The target was a DUF3833 family protein.

Target sequence: MLESLVGGLLKRATITAHGELDADTDTVFFTETYTFDDGHSDTLRWTIHKVAEGQYTGHENRLEGEATGEQAGCAFHWKYTRDTPQGDGKSFKLNFDYWFYGIDNKVCIVRGSAGRAGIPFATAHVTYRKFP

Starting minibinder sequence: GEDYEAIFDMEPAPASKEVMRIYLRLVFEDNGSDRGIASAKNLIAYYEAKGDKKLLKAAKEILPELQRAKAAE

Backbone model:
Amino acid sequence: MLESLVGGLLKRATITAHGELDADTDTVFFTETYTFDDGHSDTLRWTIHKVAEGQYTGHENRLEGEATGEQAGCAFHWKYTRDTPQGDGKSFKLNFDYWFYGIDNKVCIVRGSAGRAGIPFATAHVTYRKFP
Amino acid sequence: GEDYEAIFDMEPAPASKEVMRIYLRLVFEDNGSDRGIASAKNLIAYYEAKGDKKLLKAAKEILPELQRAKAAE
Repeated sequence: MLESLVGGLLKRATITAHGELDADTDTVFFTETYTFDDGHSDTLRWTIHKVAEGQYTGHENRLEGEATGEQAGCAFHWKYTRDTPQGDGKSFKLNFDYWFYGIDNKVCIVRGSAGRAGIPFATAHVTYRKFP
Repeated sequence: GEDYEAIFDMEPAPASKEVMRIYLRLVFEDNGSDRGIASAKNLIAYYEAKGDKKLLKAAKEILPELQRAKAAE
């Protein structure tokens, strides 16, 4: 509820996700499902291609254009614009600019921003843990 | 394949009053004047609870700007 009224930039969710690497094609399939505090869910089914050394593109069905990624040492920079569902039947185009940091073989931290029309407004914090 | 769980948390953190105004004007114009006004009221409640006096003051100043803009429609 509050999320929709702030234009989609105040959100809390739990995520379950699954990743697969197809080494033959340098392709990662990454599916993640957000379950938000208001009870709606959102599933992103990523197909991520390595297009050059340290450079990646990605697709899923709600993107405006394509997502782009850059490996920078132990960090991965991932950017996209997505028509993001709000749980009330409406959606907003949000710009996401995320940095992924691998902490160890089980933990990855994400820090980033989200906004609209190219103007960052919100900060995002995600901690992924590999499920035993 | 690998399975993951995560906690996702996103919150409004505009760098300035002007950034807040631009964002709320975008909501007002794109999603409707009522949604823009409601968003400003929600930011007031959020920053009041958080104790962020600077951003609270900014949201309280922008709300009547949006209310006047709606009245002029």

Every complex described here was modeled, and every binding outcome is a prediction from those models rather than a measurement.

## Mutant 1: E5S, F8V and P14Q

Combining E5S, F8V and P14Q gave a mutant that was inferior by the score to the starting design, which remained the parent sequence. In the binder's strand, E5 had rested against target F131, and F8 against K11, A13, I15, Y34 and V126. P14, in the following loop, had touched target F121. The mutant could not be placed reliably on the target. Valine may have been too small to replace F8, but no edit was isolated.

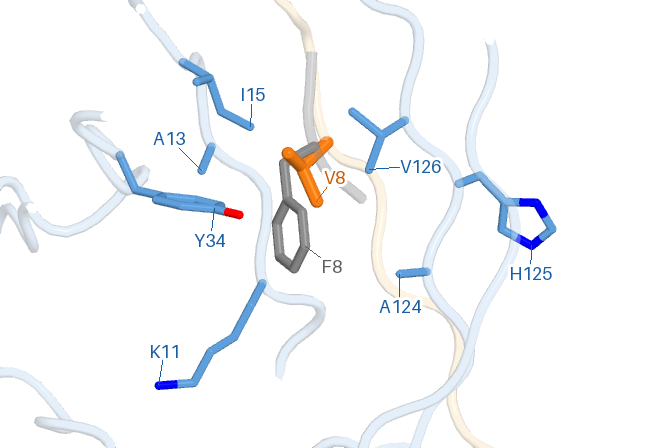
Close-up of F8V, with the old side chain in gray, the new one in orange and target residues, including I15, Y34 and V126, in blue. Only one of the repeated predictions is pictured each time, with dashes for its possible hydrogen bonds; the text follows the consensus of the predictions, so the two can differ.

## Mutant 2: R35K

R35K was about level with the parent sequence by the score and was not kept. In the binder's second helix, R35 had hydrogen-bonded to the backbone of target S4 while lying near the like charge of target K90. Lysine only grazed target S4 and L5, suggesting that the hydrogen bond contributed little.

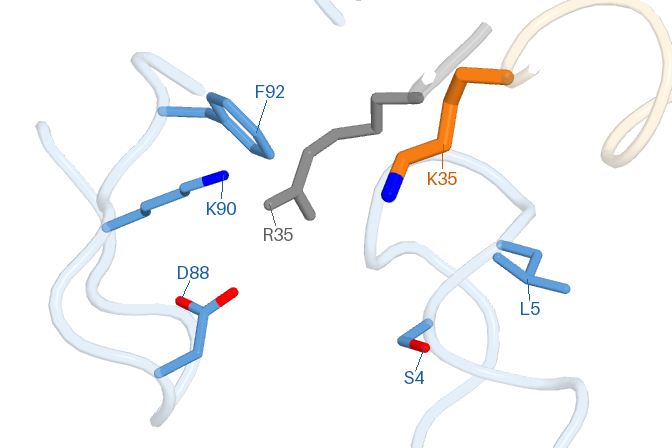
R35K with target S4, L5, D88, K90 and F92.

## Mutant 3: A6Y

By the score, A6Y was far inferior. Binder A6 had paired its backbone with target I15 and fitted against I15 and Y128. No dependable binding mode emerged with tyrosine, whose ring may have been too large for a space that suited a methyl group.

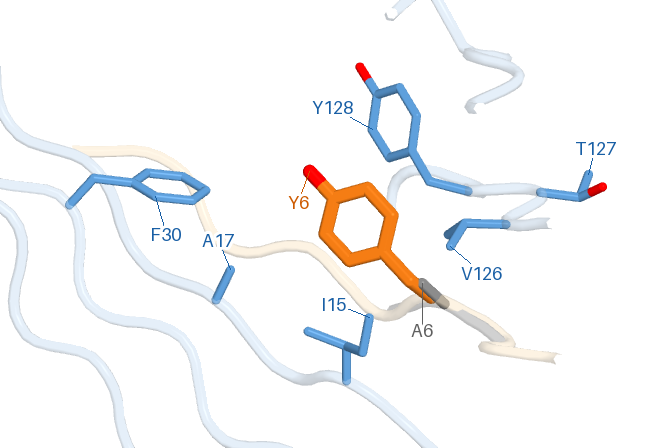
A6Y among target I15, A17, F30 and Y128.

## Mutant 4: G1Q

G1Q proved inferior by the score. At the binder's N-terminus, glycine had made a backbone hydrogen bond to target E20. Glutamine could in principle do the same, and the mutant's placement was uncertain, so the contacts left this result unexplained.

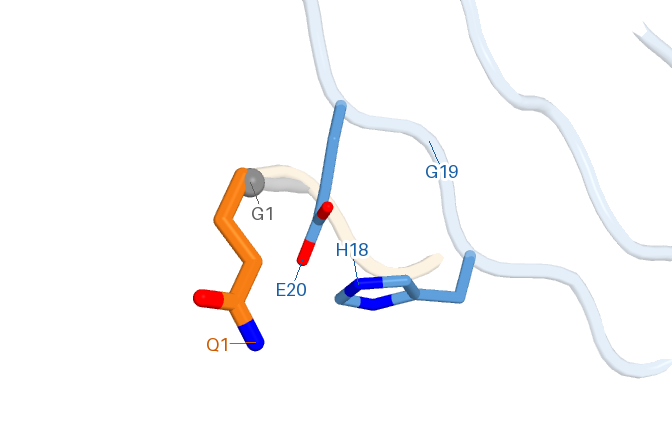
G1Q beside target H18, G19 and E20.

## Mutant 5: D3L

The D3L mutant was far inferior by the score. Early in the binder's strand, D3 had hydrogen-bonded to target H18 and met target F131 through backbone pairing and packing. Leucine's side chain cannot form hydrogen bonds, so losing the link to H18 was a plausible cause, though the modeled complex was too uncertain to show it.

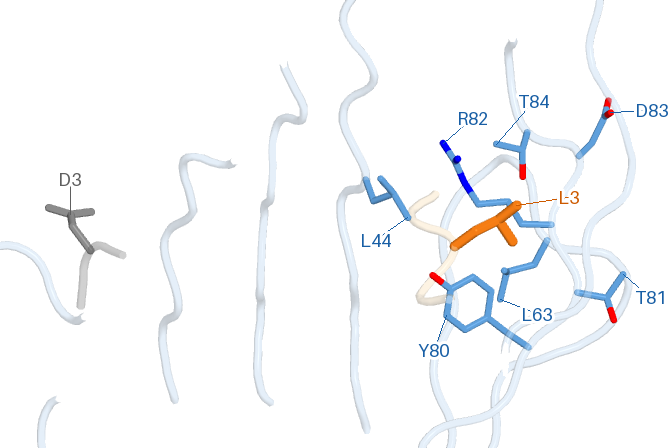
The D3L mutant laid onto the earlier design's pose, with target L44, L63 and Y80 through T84.

## Mutant 6: A13N

A13N was far superior by the score and became the parent sequence. In the loop after the binder's strand, asparagine kept alanine's backbone hydrogen bond with target F121 and also reached target T123. Nearby, binder E11 gained a backbone bond with target L9, and binder M10 traded target A114 for K11 and A124, while binder P12 and P14 lost their packing against F121. The longer, polar side chain may have helped seat this end of the strand.

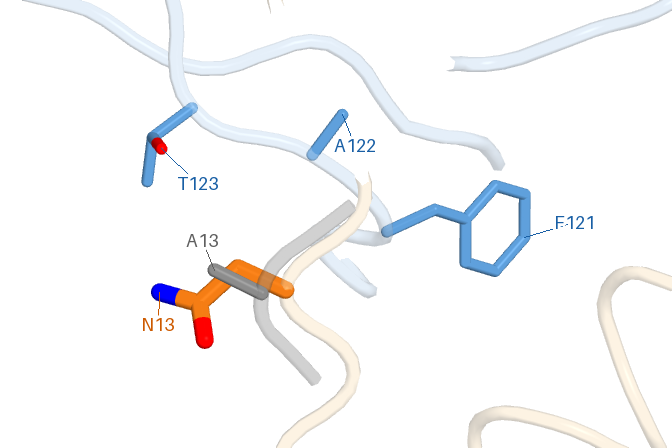
A13N alongside target F121, A122 and T123.

## Mutant 7: N13G

Against the new parent sequence, N13G was far inferior by the score. Glycine preserved the backbone bond with target F121 but gave up the contact with T123, and binder F8 lost target K11. With the alanine result, this suggested that position 13 benefited from a side chain long enough to reach T123.

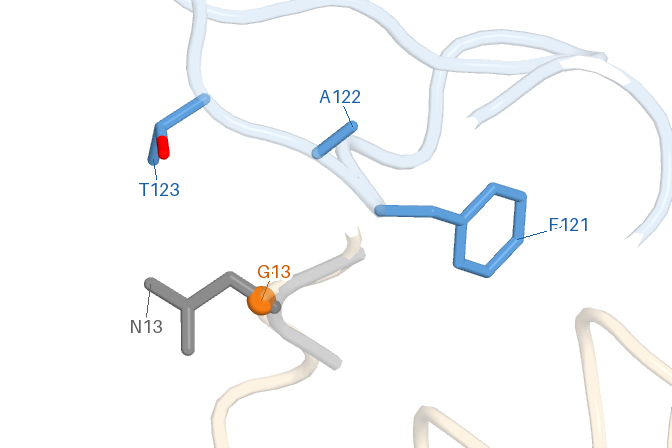
N13G alongside target F121, A122 and T123.

## Mutant 8: N31T

N31T came out far inferior by the score. In the binder's first helix, N31 had hydrogen-bonded to the backbone of target S91, whereas threonine leaned on target F92. Binder E11 and P12 also lost contacts with target L9, as did binder Y23 with F92. Threonine is polar too, but was perhaps too short to make asparagine's bond.

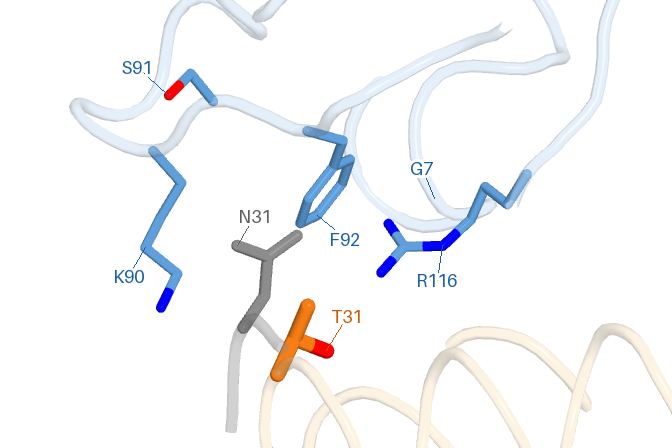
N31T near target K90, S91, F92 and R116.

## Mutant 9: D9A, M10E and E11A

Together, D9A, M10E and E11A were far inferior by the score. All three strand positions had made backbone hydrogen bonds with the target. D9 had also formed a salt bridge with target R12, and M10 had nestled among target L9, K11, A122 and A124. The mutant found no convincing pose. Removing the salt bridge or putting a charge into largely nonpolar surroundings could have hurt, but the effects could not be separated.

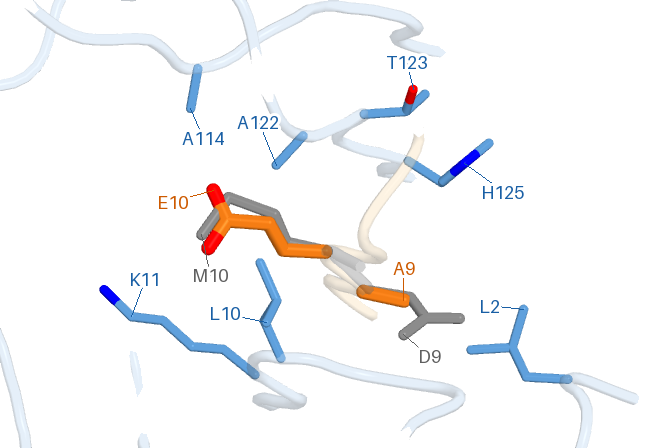
M10E and D9A with target residues including L10, K11, A122 and H125.

## Mutant 10: Y46K

Y46K left the score essentially unchanged and was not carried forward. Tyrosine, in the binder's second helix, had lain against target L10, while lysine found no lasting partner. Binder N31 gained a backbone hydrogen bond to target K90, and binder F8 and M10 lost some packing. The tyrosine contact appeared dispensable.

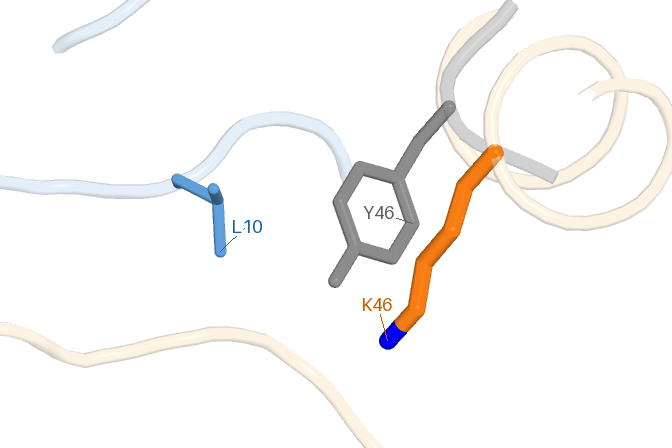
Y46K next to target L10.

## Mutant 11: Y4W

Y4W was superior by the score and entered the parent sequence. This strand position kept its backbone pairing with target A17, but its packing moved from target A17, F30 and K130 to K106, Y128, R129 and K130. The broader indole ring probably suited that surface of an aromatic ring and long lysine and arginine side chains. The gain came despite the loss of binder E11's backbone bond with target L9.

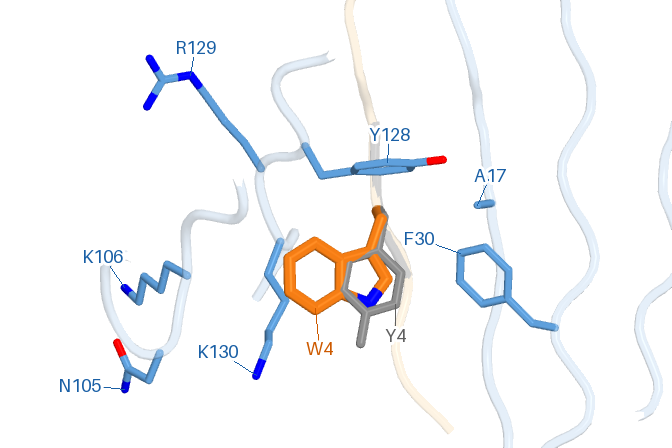
Y4W among target A17, F30, K106, Y128, R129 and K130.

## Mutant 12: I7E

By the score, I7E fell far inferior to the parent sequence. Either residue at this strand position paired its backbone with target T127, so the local contacts did not explain the drop. Elsewhere, binder D9 lost its salt bridge with target R12, binder P12 lost target L9, and packing against target F121 shifted from binder V19 to P12, P14 and M20. Those rearrangements may have carried the cost.

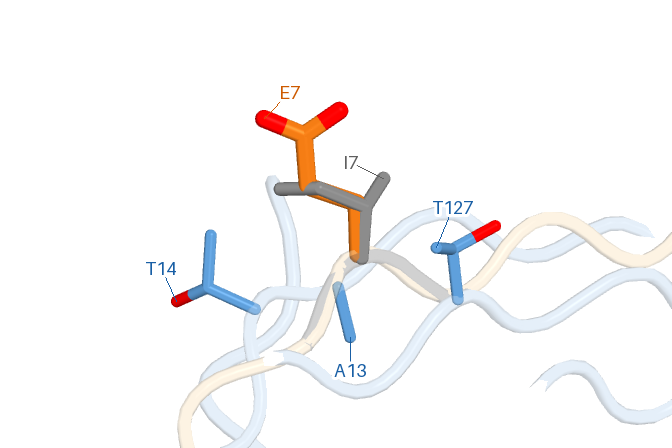
I7E with target A13, T14 and T127.

## Mutant 13: V19L

The V19L edit was far inferior by the score. From the binder's first helix, valine had pressed against target I119 and F121. With leucine, the complex could not be modeled with confidence. Both residues are hydrophobic, so leucine's extra length or different branching may have spoiled a close fit.

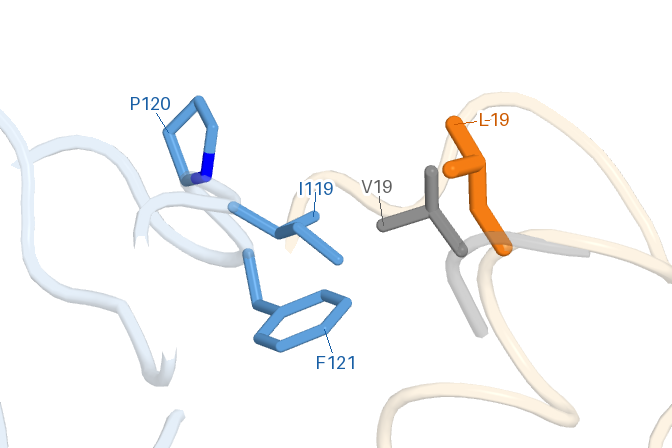
V19L beside target I119, P120 and F121.

## Mutant 14: N31Y

N31Y yielded a mutant far inferior by the score. Asparagine's hydrogen bonds with target K90 and S91 gave way to tyrosine packing against K90 and F92, and binder L26 lost its own contact with F92. Both threonine and tyrosine thus forfeited the bond to the S91 backbone, suggesting that packing was a poor substitute for it.

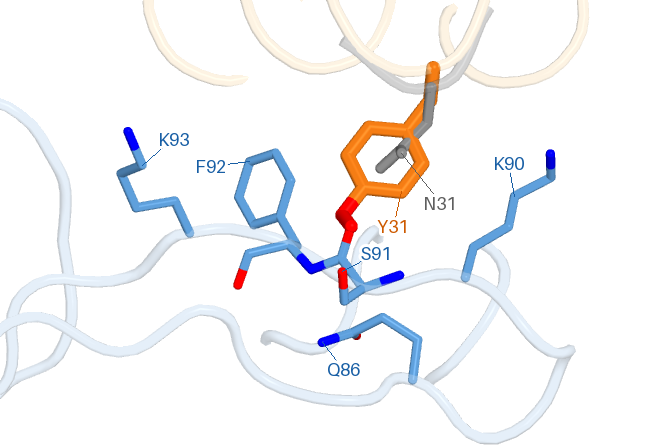
N31Y near target Q86, K90, S91, F92 and K93.

## Mutant 15: F8A

F8A was far inferior by the score. Alanine retained the backbone pairing with target A13 and still touched I15 and V126, but no longer packed against target K11, A13 or Y34. Binder M10 and V19 also lost contacts, and gains elsewhere did not compensate. As with the mutant containing F8V, a small side chain probably left this site underfilled.

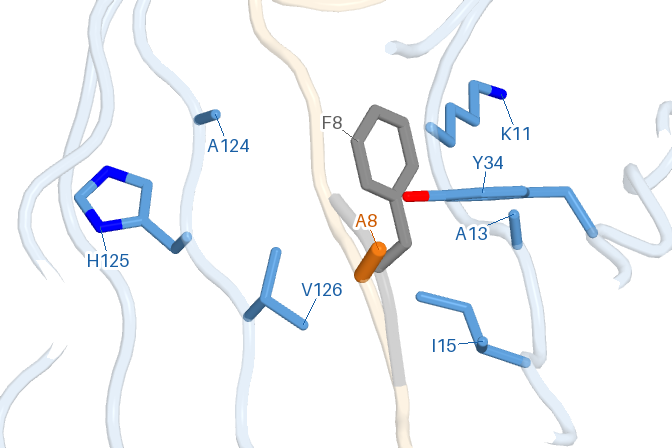
F8A among target K11, A13, I15, Y34 and V126.

## Mutant 16: I7E, P14F and D30E

The combination of I7E, P14F and D30E was superior by the score, and all three edits were kept. In the binder's loop, proline had only brushed target P120 and F121, whereas phenylalanine packed against L9 and F121. In the first helix, E30 preserved the salt bridge with target R116 but lost aspartate's contact with F92. E7 kept the backbone bond with target T127. Binder E11 regained its backbone bond with target L9, and binder N13 added target A122.

An aromatic ring meeting a hydrophobic patch was a plausible source of the gain, but P14F was never tested alone. I7E had fared badly by itself, so it was either outweighed or better tolerated here, where the salt bridge between binder D9 and target R12 survived.

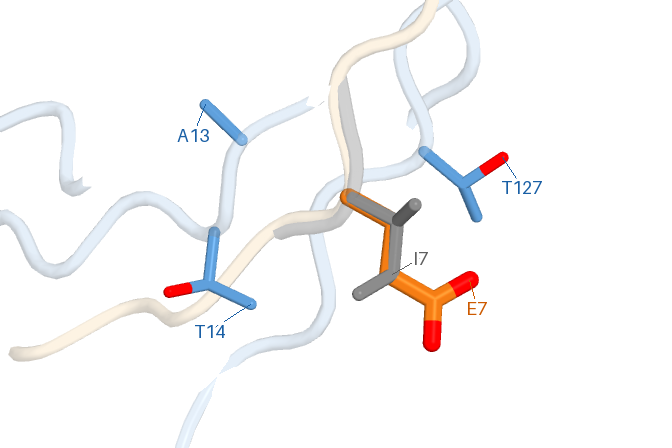
I7E in the combined mutant, with target A13, T14 and T127.

## What the predictions favor

The best design carried Y4W, I7E, A13N, P14F and D30E. It was far superior to the start by the score, and its interface was confidently predicted.

Final sequence: GEDWEAEFDMEPNFASKEVMRIYLRLVFEENGSDRGIASAKNLIAYYEAKGDKKLLKAAKEILPELQRAKAAE

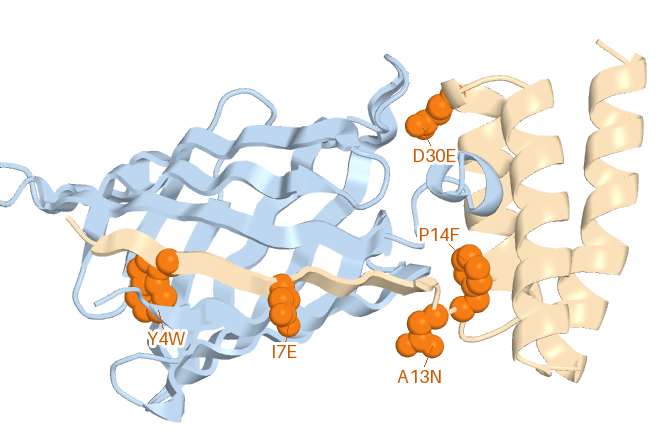
The whole final complex, with the target in pale blue, the binder in pale orange and side chains that differ from the start as orange spheres.

The predictions favor a binder strand whose backbone pairs with target strands on both sides, around K11 to G19 and F121 to R129. Along it, they favor tryptophan at binder position 4, a small residue at 6 and a large aromatic at 8. Aspartate at 3 appears worth keeping, as, less certainly, do G1, D9 and M10. In the binder's loop, they favor asparagine at 13 to reach target T123, and possibly phenylalanine at 14 against target L9 and F121. In the first helix, they favor compact valine at 19 and hydrogen-bonding asparagine at 31, while either acidic residue at 30 can pair with target R116.

Binder positions 35 and 46 each tolerated lysine without benefit. The predictions argue against added bulk at 6 or 19, smaller side chains at 8 or 13, I7E on its own, and giving up the side-chain hydrogen bonds at 3 or 31.